The target is V-type ATP synthase subunit F from Candidatus Lokiarchaeota.

Target sequence: MPDQEIYVIGYDEIVLLLGLLGIQGMVLEKSDDFMKIFKELINNPSIGMIIIALDLPSDIIDYLINFKLNNRRPFIFYLPDIFQVNIEKNNVFLNKISKTISKIIQQEVD

Starting minibinder sequence: DIERIFRRLVKRMERERRVFTAKIKRSGDDGDEETRRKRRRAEKLSKIIENIILEFAQFRELEEIIERHR

Computed backbone of the complex, before any changes:
Amino acid sequence: MPDQEIYVIGYDEIVLLLGLLGIQGMVLEKSDDFMKIFKELINNPSIGMIIIALDLPSDIIDYLINFKLNNRRPFIFYLPDIFQVNIEKNNVFLNKISKTISKIIQQEVD
Amino acid sequence: DIERIFRRLVKRMERERRVFTAKIKRSGDDGDEETRRKRRRAEKLSKIIENIILEFAQFRELEEIIERHR
């Protein structure tokens, strides 16, 4: 029951398309209000996944990576440009997460 | 359970994509602006589904690494 809902934040076309699938969301075209909205969403126990469909500045991306490393839920899905589908292209967000995890693993070995 | 949520999302997306494709095929896509808009929407939805599947698979691999070292 808890953690069953998905919420999308981002460009209007993406939010509207996912809305056709019954996914609740908020259109946000600028990153200025992202942190306020994100903090409200992570405090909502019904939300198990947040889809982020807008470009975010690097300081916010670094925050999201730190949040993900310290919290199992909600699941964060960063898709800033879904129209650049060249299958198996690495996402900048995922590449940063992978590098951060590699550093943590190396520190534990050392 | 996050995997179950994702699988439900993918199933819903695939179902809607098939409905859009069938509607476009039946109506034809003969230069009508509304028909072209519907086809572009179906193509965008298909790309969203593909990206979500790829991102989720990659993220699952990273989550397994995190869990192994906690």
């Amino acid at each position: 029951m808890p953690d069953q809902e998905i919420y999308v934040i981002g460009y209007d076309e993406i939010v509207l398309l996912l809305g056709l699938l019954g996914i609740q969301g908020m259109v946000l075209e600028k990153s200025d209000d992202f942190m306020k909205i994100f903090k409200e969403l992570i405090n909502n126990p019904s939300i198990g996944m947040i889809i982020i469909a807008l470009d975010l500045p690097s300081d916010i991306i670094d925050y999201l990576i730190n949040f993900k490393l310290n919290n199992r839920r909600p699941f964060i899905f960063y898709l800033p440009d879904i129209f650049q589908v060249n299958i198996e292209k690495n996402n900048v967000f995922l590449n940063k997460i992978s590098k951060t995890i590699s550093k943590i693993i190396q520190q534990e070995v050392d | 359970d996050i995997e179950r949520i994702f699988r439900r999302l993918v199933k819903r997306m695939e179902r809607e994509r098939r409905v859009f494709t069938a509607k476009i095929k039946r109506s034809g896509d003969d230069g009508d602006e509304e028909t072209r808009r519907k086809r572009r929407r179906a193509e965008k939805l298909s790309k969203i589904i593909e990206n979500i599947i790829l991102e989720f698979a990659q993220f699952r691999e990273l989550e397994e690494i995190i869990e192994r070292h906690r």

The structures and binding effects described here, however plausible, are computed predictions and have not been measured.

## Step 1: N51W/L54K/I65R

N51W/L54K/I65R, in the binder's second helix, leaves predicted binding about the same. W51 gives up the asparagine's hydrogen bond to the backbone of target I82 but adds contact with target L79 and P80. K54 loses the leucine's contact with target I87, while R65 hydrogen-bonds to target S98 and S102. Gains and losses may cancel, and the starting design remains the running best.

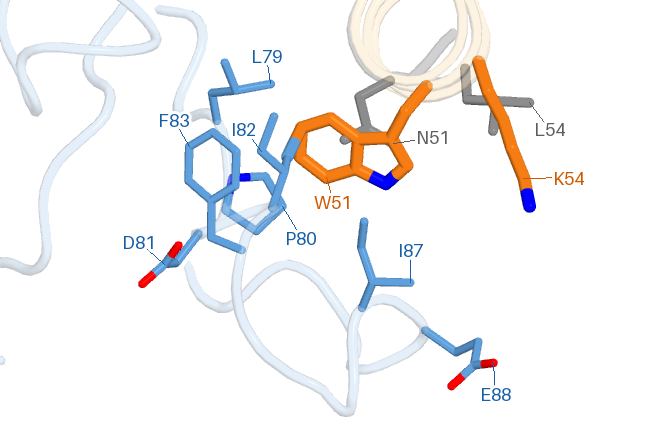
N51W and L54K near target L79, P80, I82 and I87, with old side chains in gray, new ones in orange and target residues in blue. Throughout, dashed lines are the polar contacts of just the one model drawn; the text goes by what most predictions agree on, which may be fewer bonds.

## Step 2: F6W/F56I/R70Y

The F6W/F56I/R70Y variant is predicted to bind worse. Binder F6 and F56 both rested against target F77, while R70 sat near the like charge of target R72. The variant cannot be placed reliably, but reshaping the aromatic pair may cost more than removing that repulsion saves.

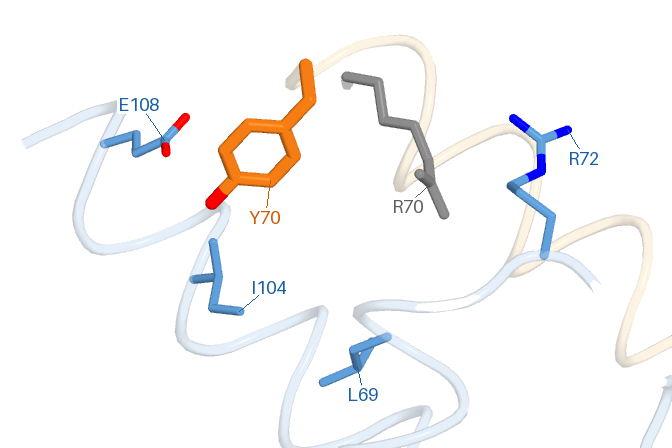
R70Y beside target L69, R72, I104 and E108.

## Step 3: I52V

With I52V, the predicted effect is neutral. The shorter side chain keeps its contact with target F77 and lets go of target L79, so the extra carbon seems dispensable. The running best is unchanged.

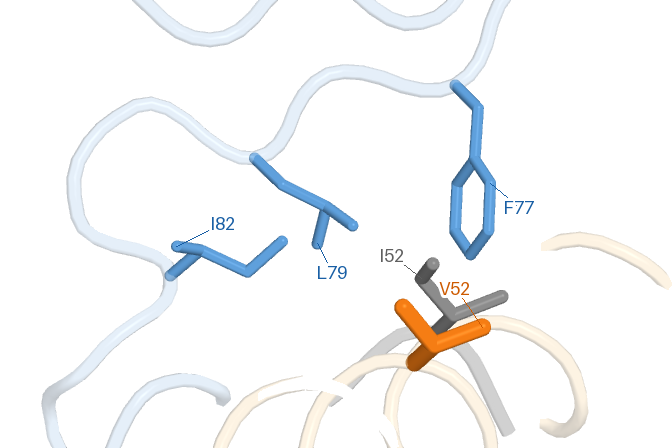
I52V with target F77, L79 and I82.

## Step 4: E16D/I52M

E16D/I52M makes no appreciable difference to predicted binding and is not kept. D16, in the first helix, touches target L21 as the glutamate did. M52 retains target F77 and L79 and also reaches target I51, suggesting that this position accepts hydrophobic side chains of several shapes.

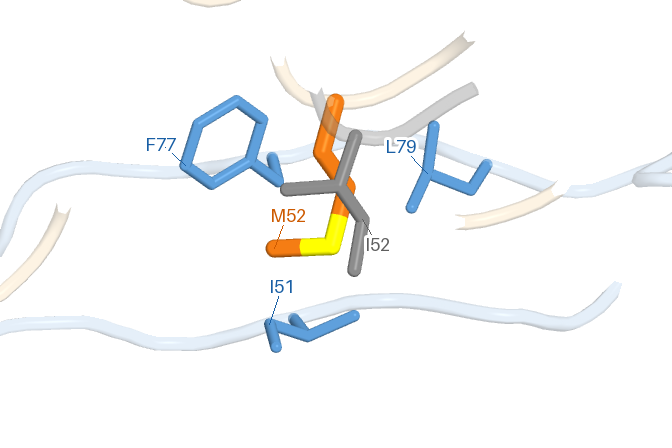
I52M with target I51, F77 and L79.

## Step 5: F59W

F59W is predicted to bind far better and becomes the running best. The phenylalanine lay against target F75 and L94; the tryptophan keeps F75 and exchanges L94 for K68, L69 and I97. Its larger ring probably fills the space between these side chains more completely. The binder also shifts, and its E55 gains a hydrogen bond to the backbone of target Y78.

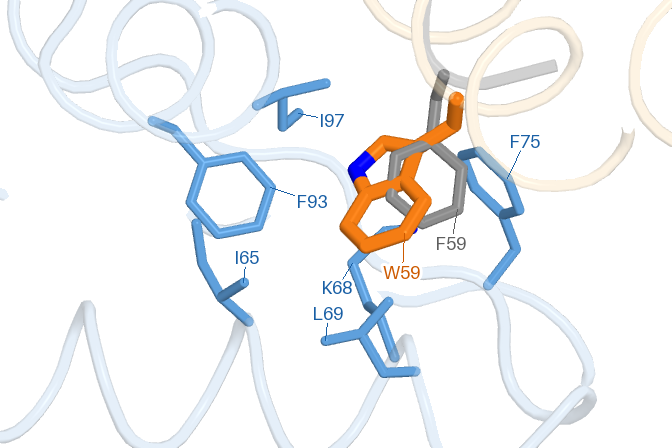
F59W near target K68, L69, F75 and I97, with the old binder laid onto the new pose.

## Step 6: I5N/F56I

For I5N/F56I, the predicted effect is strongly negative. Binder I5 covered target Q4, I6 and M49, and F56 lay against target F75 and F77. No dependable pose emerges. Either a polar group on the first patch or the loss of a ring on the second could be responsible.

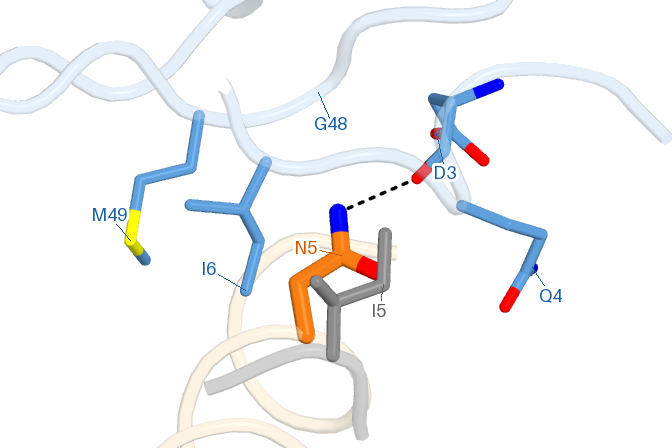
I5N near target Q4, I6 and M49.

## Step 7: F56A/I66L

F56A/I66L is predicted to bind much worse, and its placement is uncertain. Binder I66 only grazed target L69 and I104, and leucine is a conservative replacement. Alanine at 56 removes the whole ring that met target F75 and F77, making it the likelier cause, though it is not tested alone.

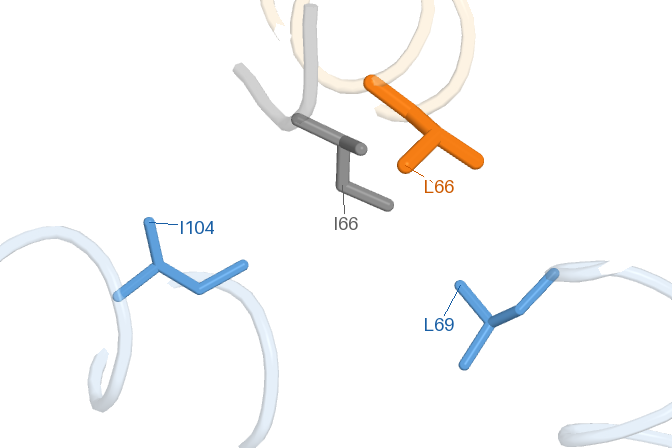
I66L near target L69 and I104, with the variant laid onto the earlier pose.

## Step 8: K44A/N51I/W59Y

The predicted effect of K44A/N51I/W59Y is markedly negative. A44 forfeits the salt bridge to target E13, and I51 moves from target L79 to P80 and I82. Y59 finds other partners, including the backbone of target Y78, but leaves target L69, F75 and I97. Losing the charge pair and the tryptophan's fit plausibly outweighs these new contacts.

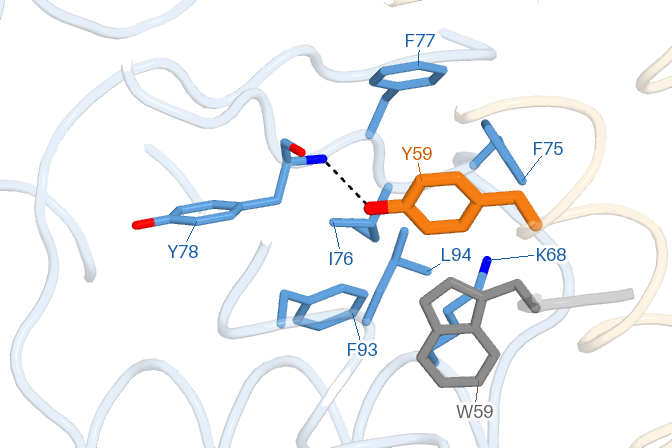
W59Y among target K68, F75, F77, Y78 and L94.

## Step 9: R12W/I48Y/E55Y

R12W/I48Y/E55Y is predicted to bind far worse. Binder R12 and E55 hydrogen-bonded to the backbone of target L21 and Y78, respectively, and I48 touched target I82. Bulky rings may crowd these sites or disrupt those bonds, but without a trustworthy pose this is conjecture.

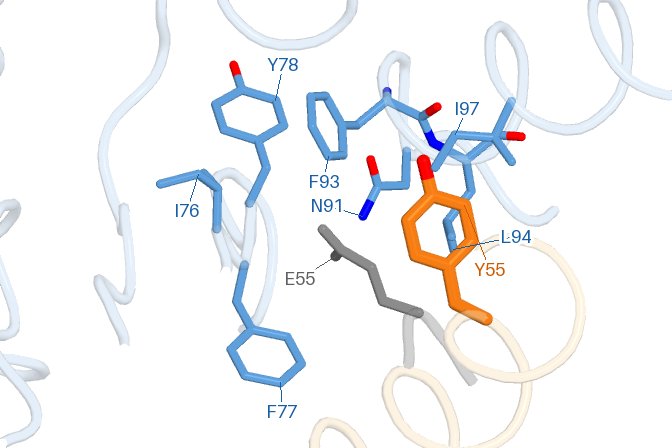
E55Y near target F77, Y78, F93 and L94, with the variant laid onto the earlier pose.

## Step 10: R12F/I48E/E55Q

With R12F/I48E/E55Q, the predicted effect is strongly negative, and the binder has no well-defined position. F12 cannot make the arginine's side-chain hydrogen bond, E48 puts a charge where isoleucine met target I82, and Q55 removes a charge near target Y78. Any of these could contribute.

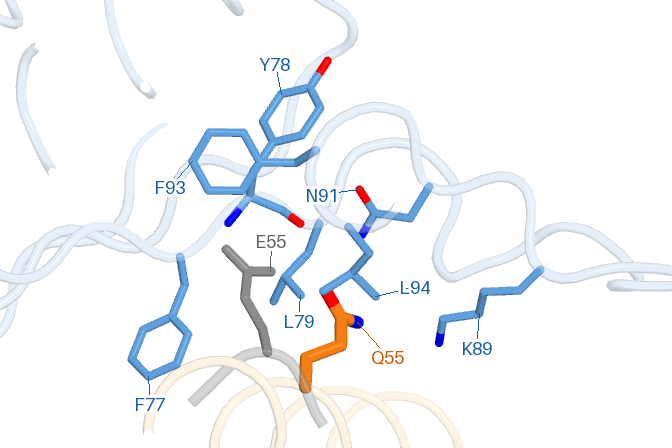
E55Q near target F77, Y78, N91 and L94, with the variant laid onto the earlier pose.

## Step 11: I5Y/W59E

The I5Y/W59E design is predicted to bind worse. Y5 makes no lasting contact where isoleucine covered target Q4, I6 and M49. In a shifted pose, E59 forms a salt bridge with target K68 but abandons L69, F75 and I97. The new charge pair apparently cannot offset the hydrophobic contact lost at the two sites.

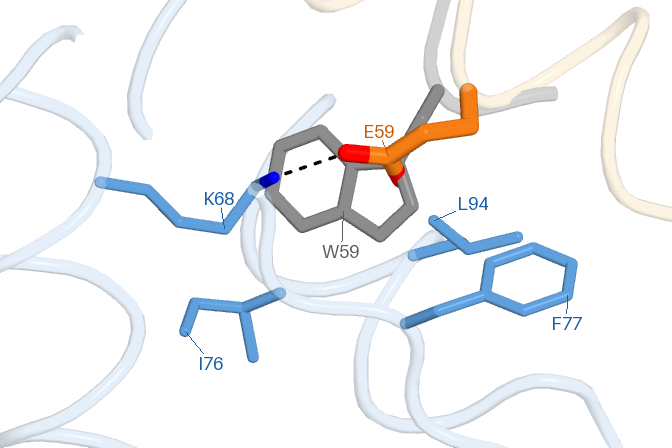
W59E near target K68 and F77, with the old binder laid onto the new pose.

## Step 12: L45A/E55Y/E63Q

For L45A/E55Y/E63Q, the predicted effect is negative. Binder position 45 makes only marginal contact before and after, and Q63 gains a hydrogen bond to target K68. Y55 stays on target F77 but loses the bond to the Y78 backbone. The pose shifts and binder F56 leaves target F75, so the cost may be spread across the interface.

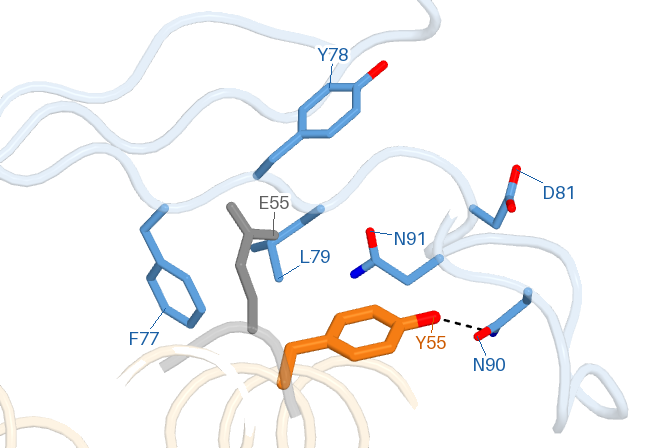
E55Y near target F77, Y78, L79 and N91, with the old binder laid onto the new pose.

## Step 13: E16Y/L62H

E16Y/L62H is predicted to bind better and joins F59W in the running best. Y16 still meets target L21, perhaps covering it better with a ring than with an acid. H62 keeps target I101 but loses I97. Elsewhere, binder L45 settles against target L21 and binder R68 pairs with target E108. Neither mutation can be credited separately.

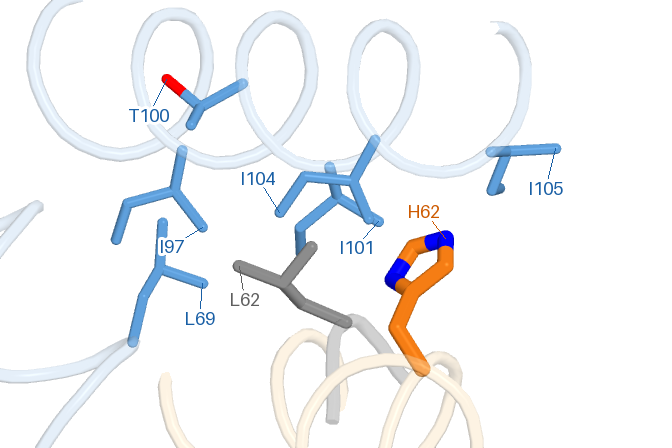
L62H near target I97, I101, I104 and I105.

## Step 14: N51I/I52V/H69N

The predicted effect of N51I/I52V/H69N is positive, and all three mutations are carried forward. I51 keeps target L79 and I82 and adds I87, a patch that should suit a nonpolar side chain. V52 releases target L79, which binder I48 now touches, and N69 retains target I104 while losing L69. Since I52V alone was neutral and N51I also appeared in step 8, the benefit may depend on the combination.

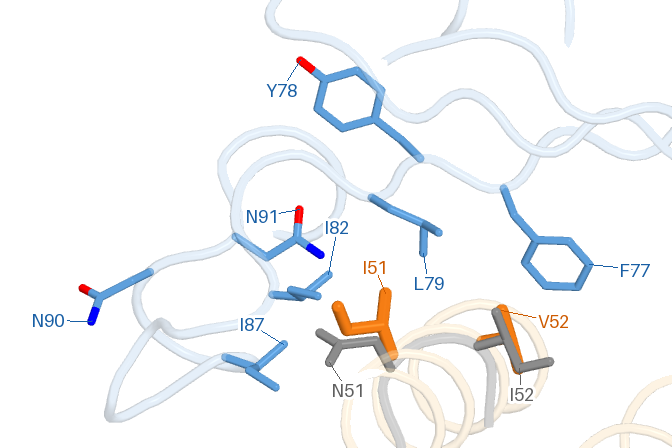
N51I and I52V with target F77, L79, I82 and I87.

## Step 15: Y16T/E67A

Y16T/E67A is predicted to bind worse. T16 still touches target L21, though with a smaller side chain, and A67 cannot form the salt bridge to target R72. Binder R68 also loses its pairing with target E108, so a looser hold at the end of the second helix is a plausible cause.

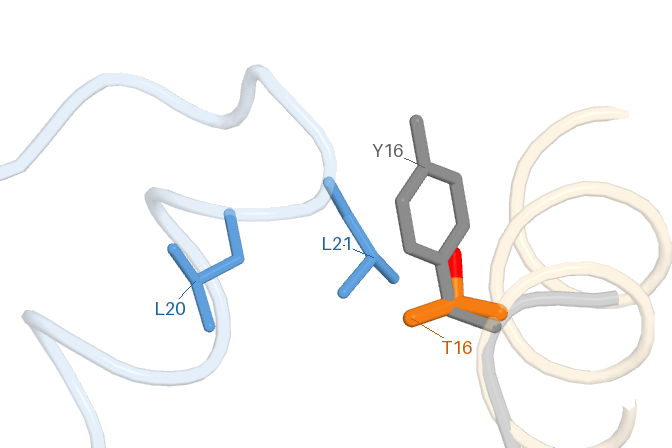
Y16T beside target L20 and L21.

## Step 16: F6Y/E67G

With F6Y/E67G, the predicted effect is strongly negative. Y6 leaves target F77 and only brushes M49, perhaps because its hydroxyl is unwelcome on this nonpolar surface. G67 removes the salt bridge to target R72 and may also destabilize the helix.

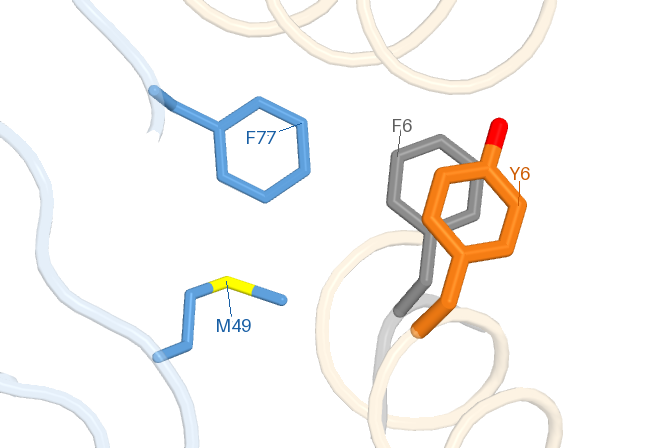
F6Y with target M49 and F77.

## What the target wants

The best design overall is that of step 14, which carries E16Y/N51I/I52V/F59W/L62H/H69N and is predicted to bind far better than the start.

Final sequence: DIERIFRRLVKRMERYRRVFTAKIKRSGDDGDEETRRKRRRAEKLSKIIEIVILEFAQWREHEEIIERNR

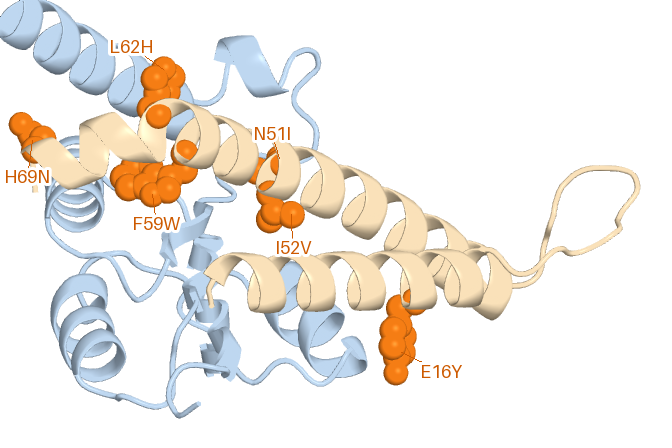
The whole final complex, with the target in pale blue, the binder in pale orange and side chains that differ from the start as orange spheres.

The predictions favor a hydrophobic core around target F75 and F77. Tryptophan at binder position 59, reaching target K68, L69 and F75, is the only gain traced to a single mutation. Phenylalanines at binder positions 6 and 56 and isoleucines at 5 and 48 appear worth keeping, although they were only changed alongside other residues. Position 52 tolerates valine, isoleucine or methionine. Isoleucine at 51, facing target L79, I82 and I87, and tyrosine at 16, facing target L21, belong to favored combinations.

Around this core, the predictions favor keeping binder K44 paired with target E13, binder E67 with target R72, and binder E55 bonded to the backbone of target Y78. They argue against shrinking the rings at 56 and 59, placing polar groups at 5, 6 or 48, and stripping away these charged anchors.